The target is the polynucleotide kinase PNKP phosphatase domain-containing protein from Candidatus Thorarchaeota archaeon SMTZ-45.

Target sequence: MATYAVDIDGTLCVEDRDWWKYAEAKPIKRNIAKINRLYREGHTIVLYTSRYEDDREVTAKWMKKHGVNYHRIEFGKFRADFYIDSVAKRPEEL

Starting nanobody, numbered sequentially along the chain: EVQLVESGGGVVQPGGSLRLSCVASRITSSIEIVAWYRQTPGNQRDWLATILRSGRTAYADSVKGRFTVSRDNAKNTVYLQMNSLRPEDTALYYCRDQIDDYWGQGTLVTVSS

A model of the two together, with the target as the first chain:
């Protein structure tokens, strides 16, 4: 059993910098399926996003619409061009 | 069972103003993200503006500075204030609930000299 911090934009949906399009973001179905498998296997799934807190409602509704299983959403991830981390995984590695 | 109803359209001279309203039904009582579009005959609907329940807004470049979107959450109503209207603003104006993908019937705005 592990805890996964899962990004949203570019990972669960096709990235678009225009926040007013979040409700219509195109899902990356293969990645959603991988996250849902981890969820079913008993892992803790925390969505960790650089979106702002006032996007919580549109984000949560999008997750429900596209069948994403998760335990909570953490907003306000520091926005960077790259993240360097010893435990980082790309969606392809799952 | 219409969930969104636009009103406030009409005929106005160039340079004039109109205020459109989009009223949500009880079924859509928590309209989280609402957008305004407009359509001229033979063309796709053009996005104009979006407003979140929080009041955060975004505008198409073609209407920035002339149009203002706002909302009254107690009334489940979104407004589009249109100022400095031009003949090219003549169109059928729609509001849309972007989460549940409901559209209103549209309200006609005609700007004529």
């Amino acid at each position: 059993m592990a805890t996964y911090a899962v990004d949203i934009d570019g990972t669960l949906c096709v990235e678009d910098r225009d926040w007013w399009k979040y409700a219509e973001a195109k899902p990356i179905k293969r990645n959603i399926a991988k996250i849902n498998r981890l969820y079913r296997e008993g892992h803790t799934i925390v969505l960790y996003t650089s979106r702002y807190e006032d996007d919580r409602e549109v984000t949560a509704k999008w997750m429900k619409k596209h069948g994403v299983n998760y335990h909570r959403i953490e907003f306000g991830k520091f926005r960077a061009d790259f993240y360097i981390d010893s435990v980082a995984k790309r969606p392809e590695e799952l | 069972e219409v969930q969104l109803v636009e009103s406030g359209g009409g005929v106005v001279q160039p340079g004039g103003s109109l205020r459109l309203s989009c009223v949500a039904s009880r079924i859509t009582s928590s309209i989280e993200i609402v957008a305004w579009y407009r359509q001229t005959p033979g063309n796709q609907r053009d996005w104009l503006a979006t407003i979140l329940r929080s009041g955060r807004t975004a505008y198409a470049d073609s209407v920035k500075g002339r149009f203002t979107v706002s909302r009254d959450n107690a009334k489940n109503t979104v407004y589009l204030q249109m100022n400095s209207l031009r003949p090219e603003d003549t169109a059928l104006y729609y509001c849309r609930d972007q989460i549940d993908d409901y559209w209103g019937q549209g309200t006609l705005v005609t700007v004529s000299s």

Every structure and binding outcome here is a computed prediction rather than a measurement.

## Step 1: S30N/R56K

The predicted binding outcome for S30N/R56K, compared with the starting design, is a loss. The binder's Ser30 in CDR1 becomes an amide, while Arg56 in CDR2 keeps its charge as lysine. Neither design docks convincingly, so contacts cannot explain the difference.

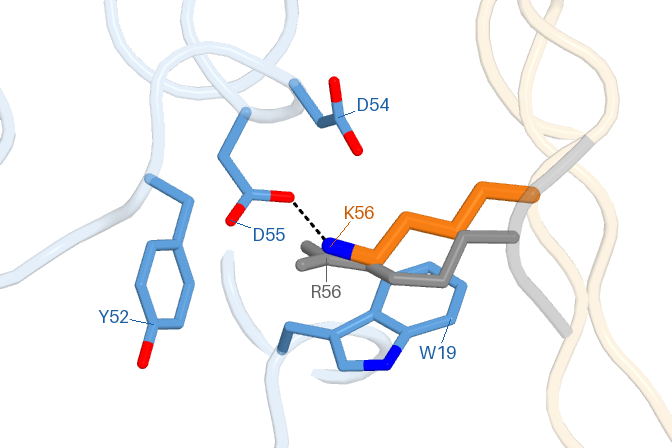
R56K, with the old side chain in gray, the new one in orange, and target Trp19, Tyr52, Asp54 and Asp55 in blue. Throughout, dashed lines are the polar contacts of just the one model drawn; a bond that most other predictions lack is treated as absent in the text.

## Step 2: S30D/R56I

Let's talk about S30D/R56I. It is predicted to hurt binding. Adding an acid to CDR1 and removing a base from CDR2 makes the binder more negative, but without a reliable pose we cannot tell whether charge is responsible.

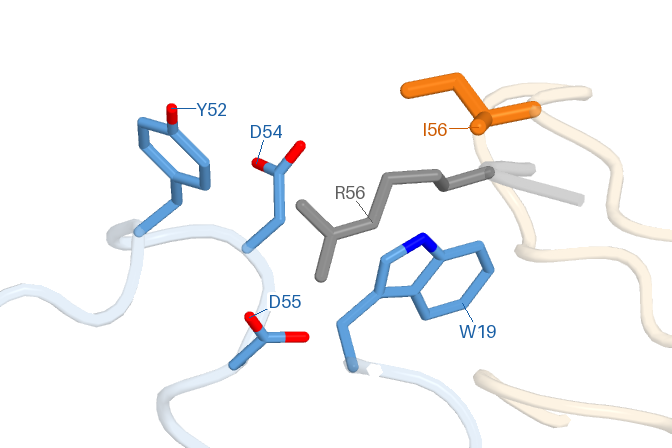
R56I with target Trp19, Tyr52, Asp54 and Asp55.

## Step 3: R56V/I99Q

Variant R56V/I99Q, modelled against the target, shows a loss in affinity. The binder's Arg56 becomes short and nonpolar, and Ile99 in CDR3 becomes polar. Its placement on the target remains uncertain.

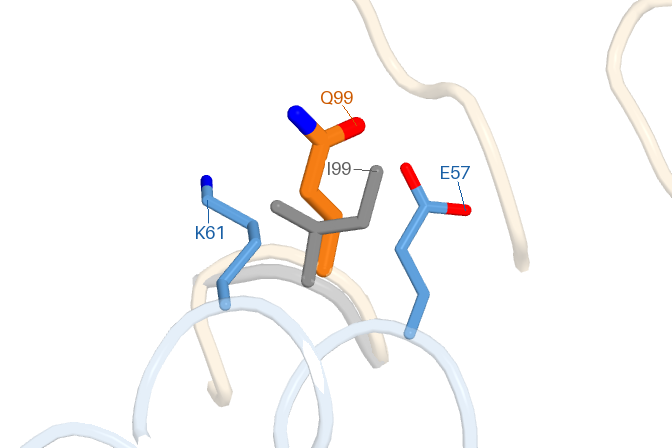
I99Q in an overlay with target Glu57 and Lys61.

## Step 4: E32W/T50M

If the binder acquires E32W/T50M, we expect a less stable complex. Larger, more hydrophobic side chains enter CDR1 and CDR2, yet the added surface yields no dependable pose.

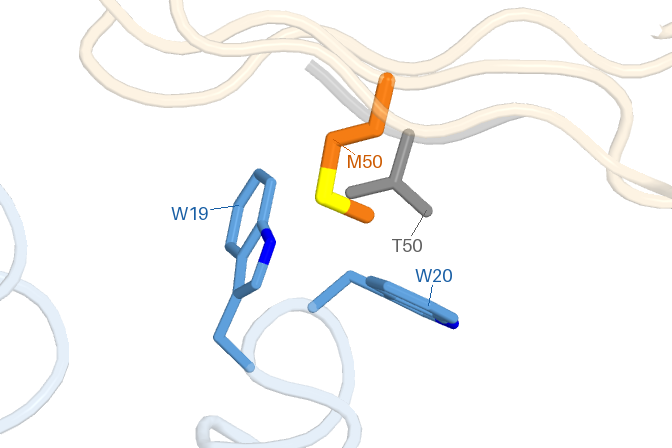
T50M with target Trp19 and Trp20.

## Step 5: R96Y/I99V

In the prediction, R96Y/I99V seems to bind less strongly than the running best. CDR3 trades a positive charge for an aromatic ring and loses a carbon at position 99. There are again no trustworthy contacts to read, and we keep the starting design.

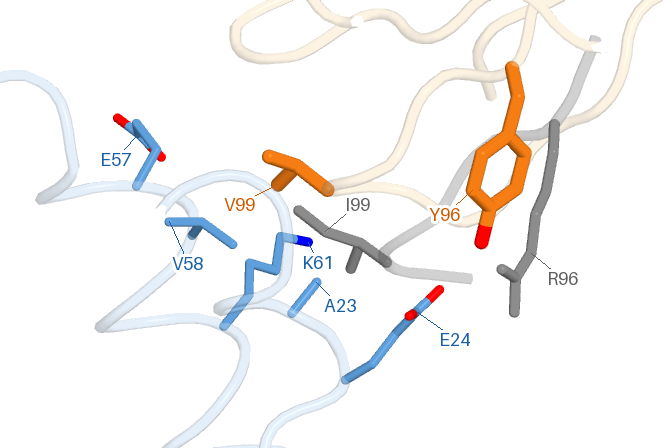
R96Y/I99V with target Ala23, Glu24, Glu57, Val58 and Lys61.

## Step 6: T57S/I99L

Against the running best, the computed outcome for T57S/I99L is a large gain. Now we have a well-defined pose. The binder's Leu99 rests against Glu57, Val58 and Lys61 on a target helix, while its Ser57 only grazes target Trp19.

Leucine plausibly suits a patch made of valine and the carbon stems of charged side chains, though this step does not separate the two changes. Both carry forward.

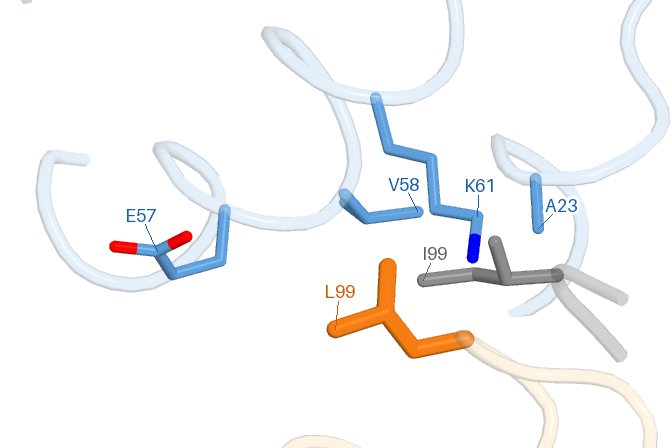
I99L with target Ala23, Glu57, Val58 and Lys61.

## Step 7: R56F/L99I

Let's turn to R56F/L99I. It badly hurts predicted binding. In the running best, the binder's Arg56 lies against target Trp19 and Tyr52 and forms salt bridges with Asp54 and Asp55. The variant has no reliable pose.

Phenylalanine can offer packing but cannot pair with acids, which is a likely cost. We cannot separate that from the return to isoleucine at binder position 99.

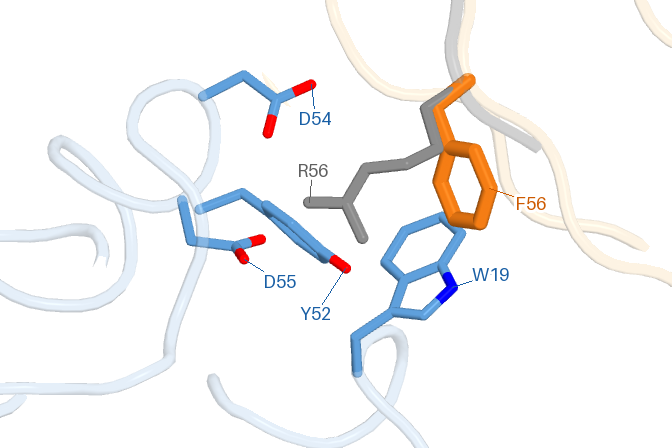
R56F in an overlay with target Trp19, Tyr52, Asp54 and Asp55.

## Step 8: S54Y/D100S

Variant S54Y/D100S shows a large loss in computed affinity. It gives up a hydrogen bond from binder Ser54 to target Asp54 and a salt bridge from binder Asp100 to target Lys61, and the docking becomes uncertain. Tyrosine may be too bulky for the serine's place, although either change could contribute.

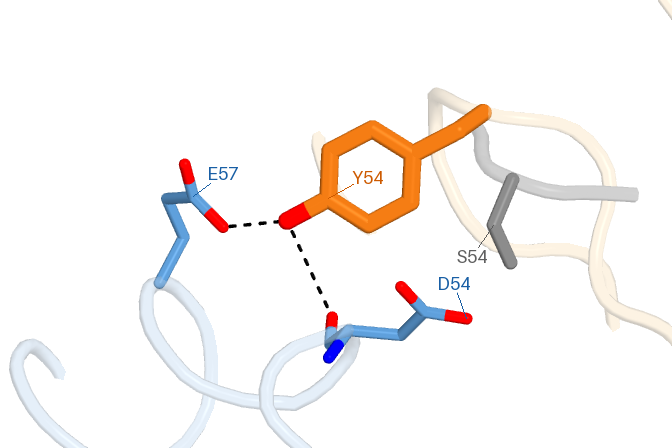
S54Y with target Asp54 and Glu57.

## Step 9: T50V/A58G

Assuming the binder takes on T50V/A58G, the complex is predicted to be far less stable. The binder's Thr50 and Ala58 both sit against target Trp19 and Trp20, and the variant loses that defined pose. Valine removes a hydroxyl, while glycine removes a methyl group and loosens the backbone. Either might spoil the fit against the rings.

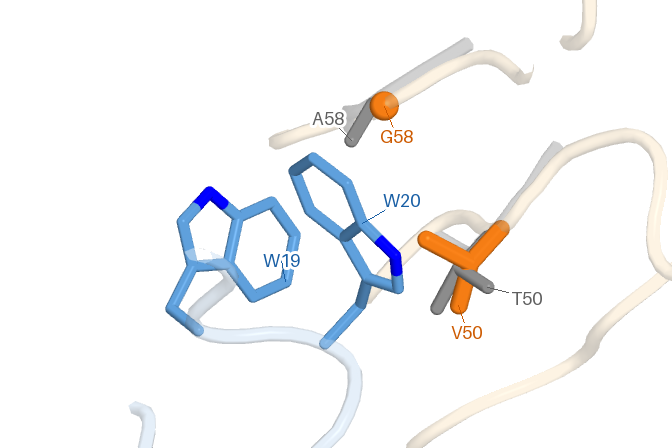
T50V/A58G with target Trp19 and Trp20.

## Step 10: Q98P/L99I/D100Y

It seems from the model that Q98P/L99I/D100Y binds more strongly than the running best. The binder's Gln98 hydrogen bond to the backbone of target Trp20 gives way to Pro98 packing against target Ala23 and Glu24. Binder Ile99 touches target Ala23, Val58 and Lys61, and its backbone hydrogen-bonds to Lys65. Binder Tyr100 merely brushes Lys61, so that salt bridge is gone.

Elsewhere, target Asp54 loses its bonds to binder Ser54 and Arg56, and binder Glu32 meets target Lys61 while approaching the like-charged Glu57. A better-fitting CDR3 may outweigh the polar costs. All three changes carry forward.

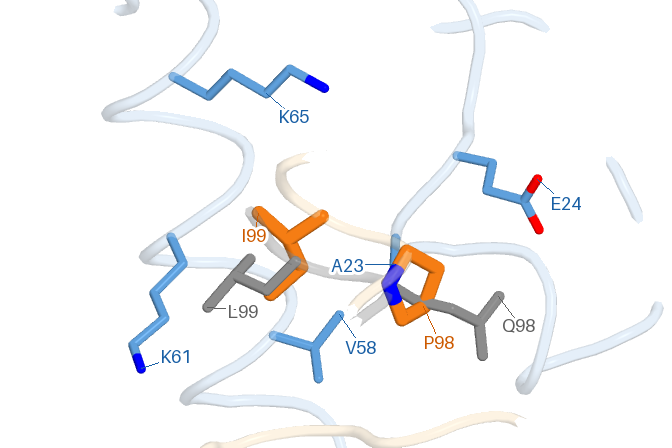
Q98P/L99I in an overlay with target Ala23, Glu24, Val58, Lys61 and Lys65.

## Step 11: E32K/L52V/R56V

For E32K/L52V/R56V, the predicted outcome relative to the running best is a large loss. Lysine at binder position 32 could in principle relieve repulsion from target Glu57. But the valines shorten binder Leu52 and Arg56, both of which touch target Trp19, and remove the salt bridge to Asp55. No convincing pose survives, so any benefit from lysine stays hidden.

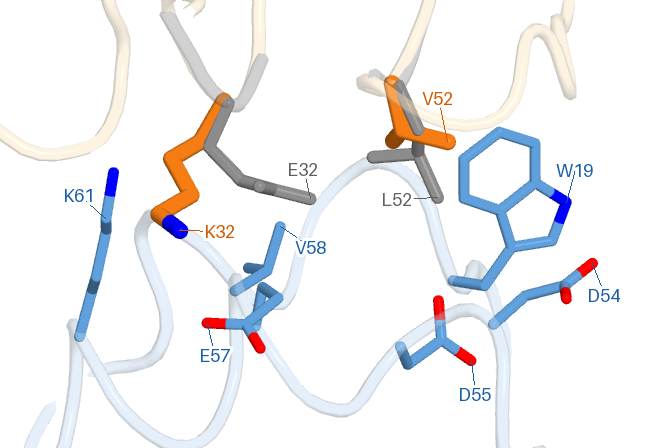
E32K/L52V in an overlay with target Trp19, Asp54, Asp55, Glu57, Val58 and Lys61.

## Step 12: I33T/L52E

Now consider I33T/L52E. It is predicted to hurt binding severely. The binder's Ile33 leans on target Val58, whereas Thr33 finds no lasting contact. Binder Glu52 still reaches target Trp19 but brings a negative charge near Asp55.

Some contacts form, including binder Ser54's hydrogen bond to target Asp54, and others go, including binder Ile99's to target Lys65. Lost hydrophobic packing and added repulsion are both plausible causes.

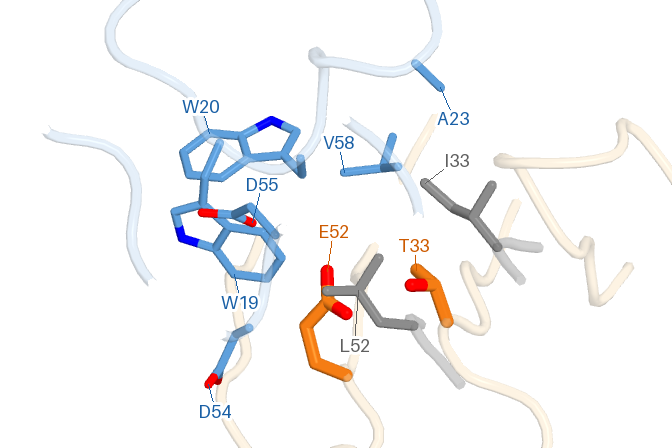
I33T/L52E with target Trp19, Trp20, Ala23, Asp54, Asp55 and Val58.

## Step 13: L52V/A58I

Variant L52V/A58I, modelled against the target, suffers a large loss in affinity. Binder Leu52 normally contacts target Trp19, and binder Ala58 contacts both Trp19 and Trp20. With the first shortened and the second enlarged, the pose becomes unreliable. Valine may fall short of the rings, or isoleucine may crowd them.

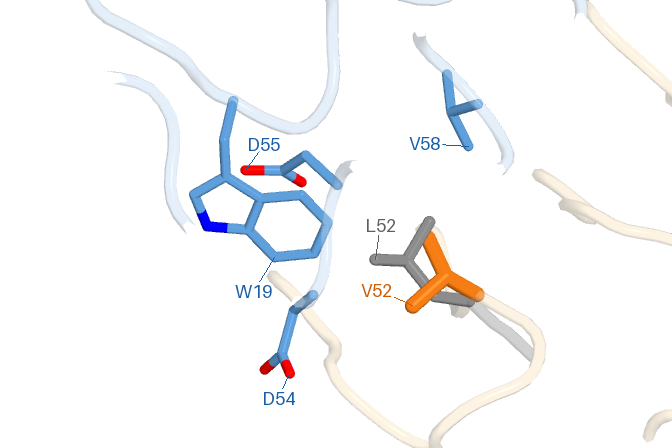
L52V in an overlay with target Trp19, Asp54, Asp55 and Val58.

## Step 14: E32D/I33F/R56M

Give the binder E32D/I33F/R56M, and the expected complex is much less stable. Aspartate shortens the acid beside target Glu57, phenylalanine puts a rigid ring where isoleucine meets target Val58, and methionine cannot keep arginine's salt bridge to target Asp55. With no clear docking, we cannot apportion the damage.

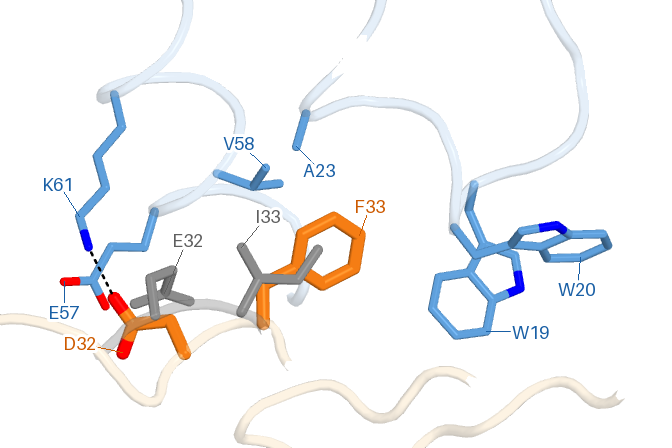
E32D/I33F with target Trp19, Trp20, Ala23, Glu57, Val58 and Lys61.

## Step 15: T50R/I99A

The T50R/I99A variant appears, by prediction, to bind far less strongly than the running best. A long, charged side chain replaces binder Thr50 beside target Trp20, and alanine strips away most of the side chain that meets target Ala23, Val58 and Lys61. The pose is no longer dependable, perhaps through crowding at one site and a gap at the other.

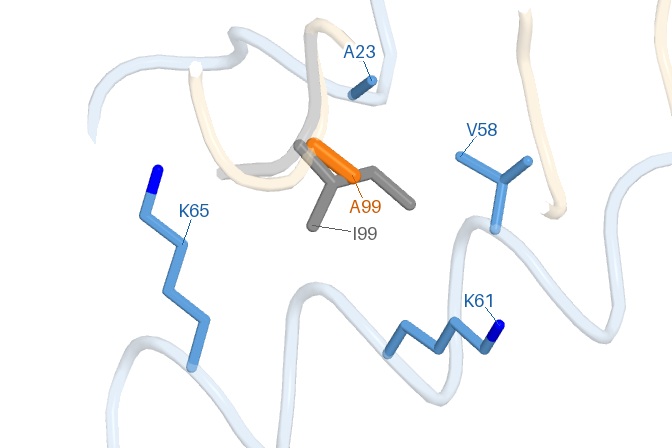
I99A in an overlay with target Ala23, Val58, Lys61 and Lys65.

## Step 16: S57T/Y100D

The computed binding outcome for S57T/Y100D is a wash, and the running best stays. Either residue at binder position 57 only skims target Trp19. Binder Tyr100 has little contact with target Lys61, and Asp100 has no persistent partner.

Notice that this variant differs from the starting design only by Q98P. That proline alone therefore matches the predicted progress so far, possibly by holding CDR3 in a useful shape.

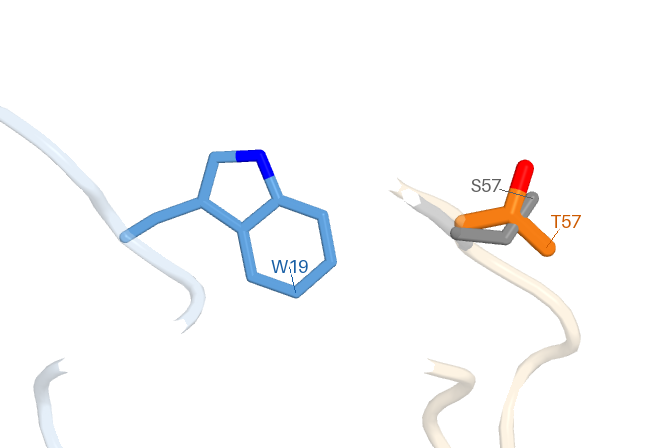
S57T with target Trp19.

## Step 17: A58L/I99E

Let's look at A58L/I99E. It greatly weakens predicted binding. Leucine adds bulk where binder Ala58 meets the target's Trp19 and Trp20, and glutamate puts a charge where binder Ile99 covers target Ala23 and Val58. Crowding or the cost of burying an acid could explain why no firm pose emerges.

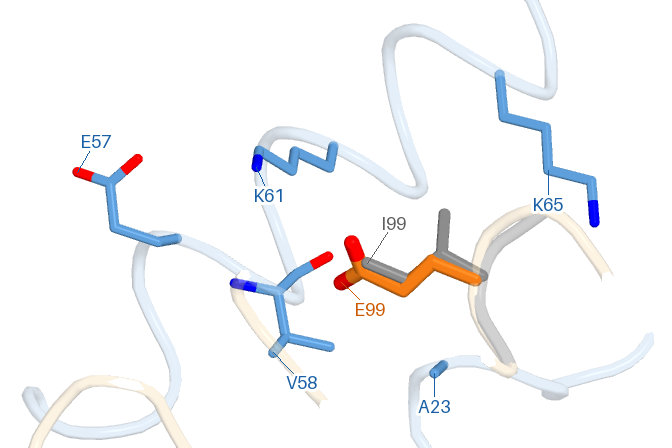
I99E in an overlay with target Ala23, Glu57, Val58, Lys61 and Lys65.

## Step 18: I33M/S57T

Variant I33M/S57T shows a large gain in modelled affinity. Binder position 33 switches from target Val58 to Trp19, which binder Thr57 still only grazes. Binder Thr50 now reaches Trp19 too, and Ser54 regains its hydrogen bond to target Asp54. In exchange, the binder's Glu32, Pro98 and Ile99 let go of target Lys61, Ala23 and Lys65, respectively.

Flexible, sulfur-containing methionine often fits well against aromatic rings. It is the likelier contributor, since S57T also appears in the neutral step 16, but it is never tested alone. Both changes carry forward.

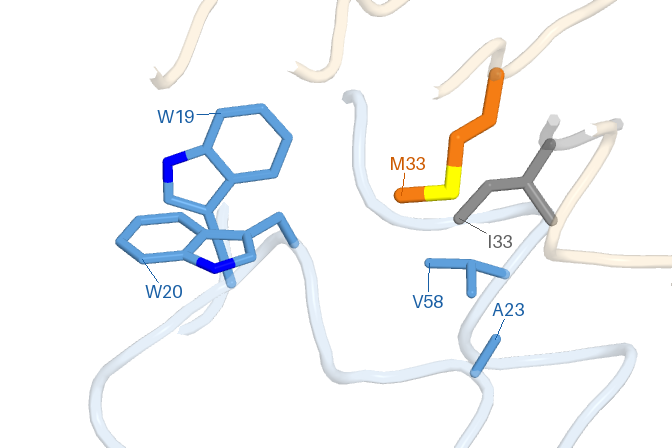
I33M with target Trp19, Trp20, Ala23 and Val58.

## Step 19: S29Y/E32N/L52A

Should the binder acquire S29Y/E32N/L52A, the predicted complex is less stable. Binder position 29 has no steady contact either way. Binder Asn32 replaces repulsion from target Glu57 with a hydrogen bond, and Tyr100 gains packing on that same glutamate.

However, binder Ala52 keeps only target Trp19, losing leucine's contact with Asp54, and binder Arg56 slips off target Tyr52. Thinner CDR2 packing may outweigh the new bond.

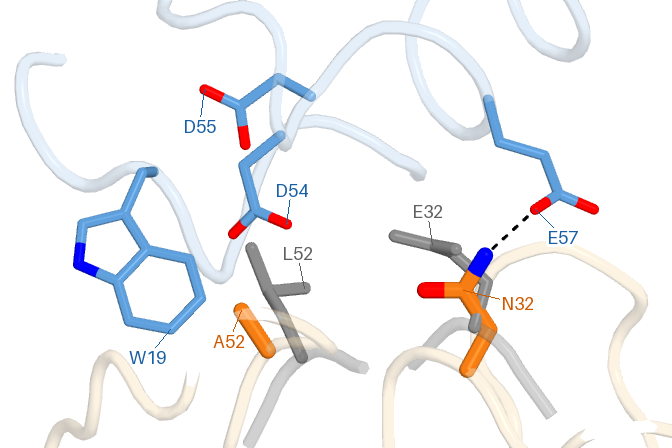
E32N/L52A with target Trp19, Asp54, Asp55 and Glu57.

## What the predictions favor

The overall best comes from step 18. It differs from the start by I33M/Q98P/D100Y and is predicted to bind far better, with a confidently modelled interface.

Final sequence: EVQLVESGGGVVQPGGSLRLSCVASRITSSIEMVAWYRQTPGNQRDWLATILRSGRTAYADSVKGRFTVSRDNAKNTVYLQMNSLRPEDTALYYCRDPIYDYWGQGTLVTVSS

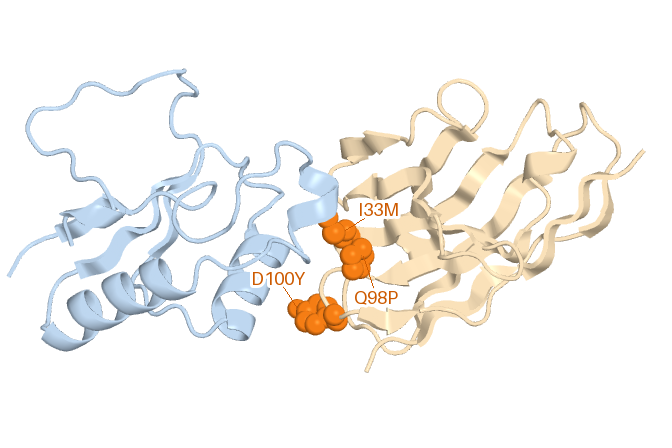
The whole final complex, with the target in pale blue, the binder in pale orange, and side chains that differ from the start as orange spheres.

The predictions favor a binder that wraps the target's Trp19 and Trp20. On the binder, that means flexible Met33, aromatic framework Trp47, hydrophobic Leu52, and compact Thr50 and Ala58. They also favor partners for the target's acids: binder Arg56 for Asp54 and Asp55, small, polar Ser54 for Asp54, and Arg96 for Glu24.

In CDR3, they favor isoleucine or leucine at position 99 against the target helix, and proline at 98, probably for loop shape. Binder Tyr100 hydrogen-bonds to target Glu57 and lies against Lys61 in the final model, though binder positions 100 and 57 appear more tolerant. Binder Glu32 remains an unresolved charge mismatch with target Glu57.

The cautions come from combined changes, so they are inferences. The predictions disfavor replacing the binder's Arg56, shortening Leu52 or making it acidic, adding bulk at positions 50, 54 or 58, and making position 99 small or polar.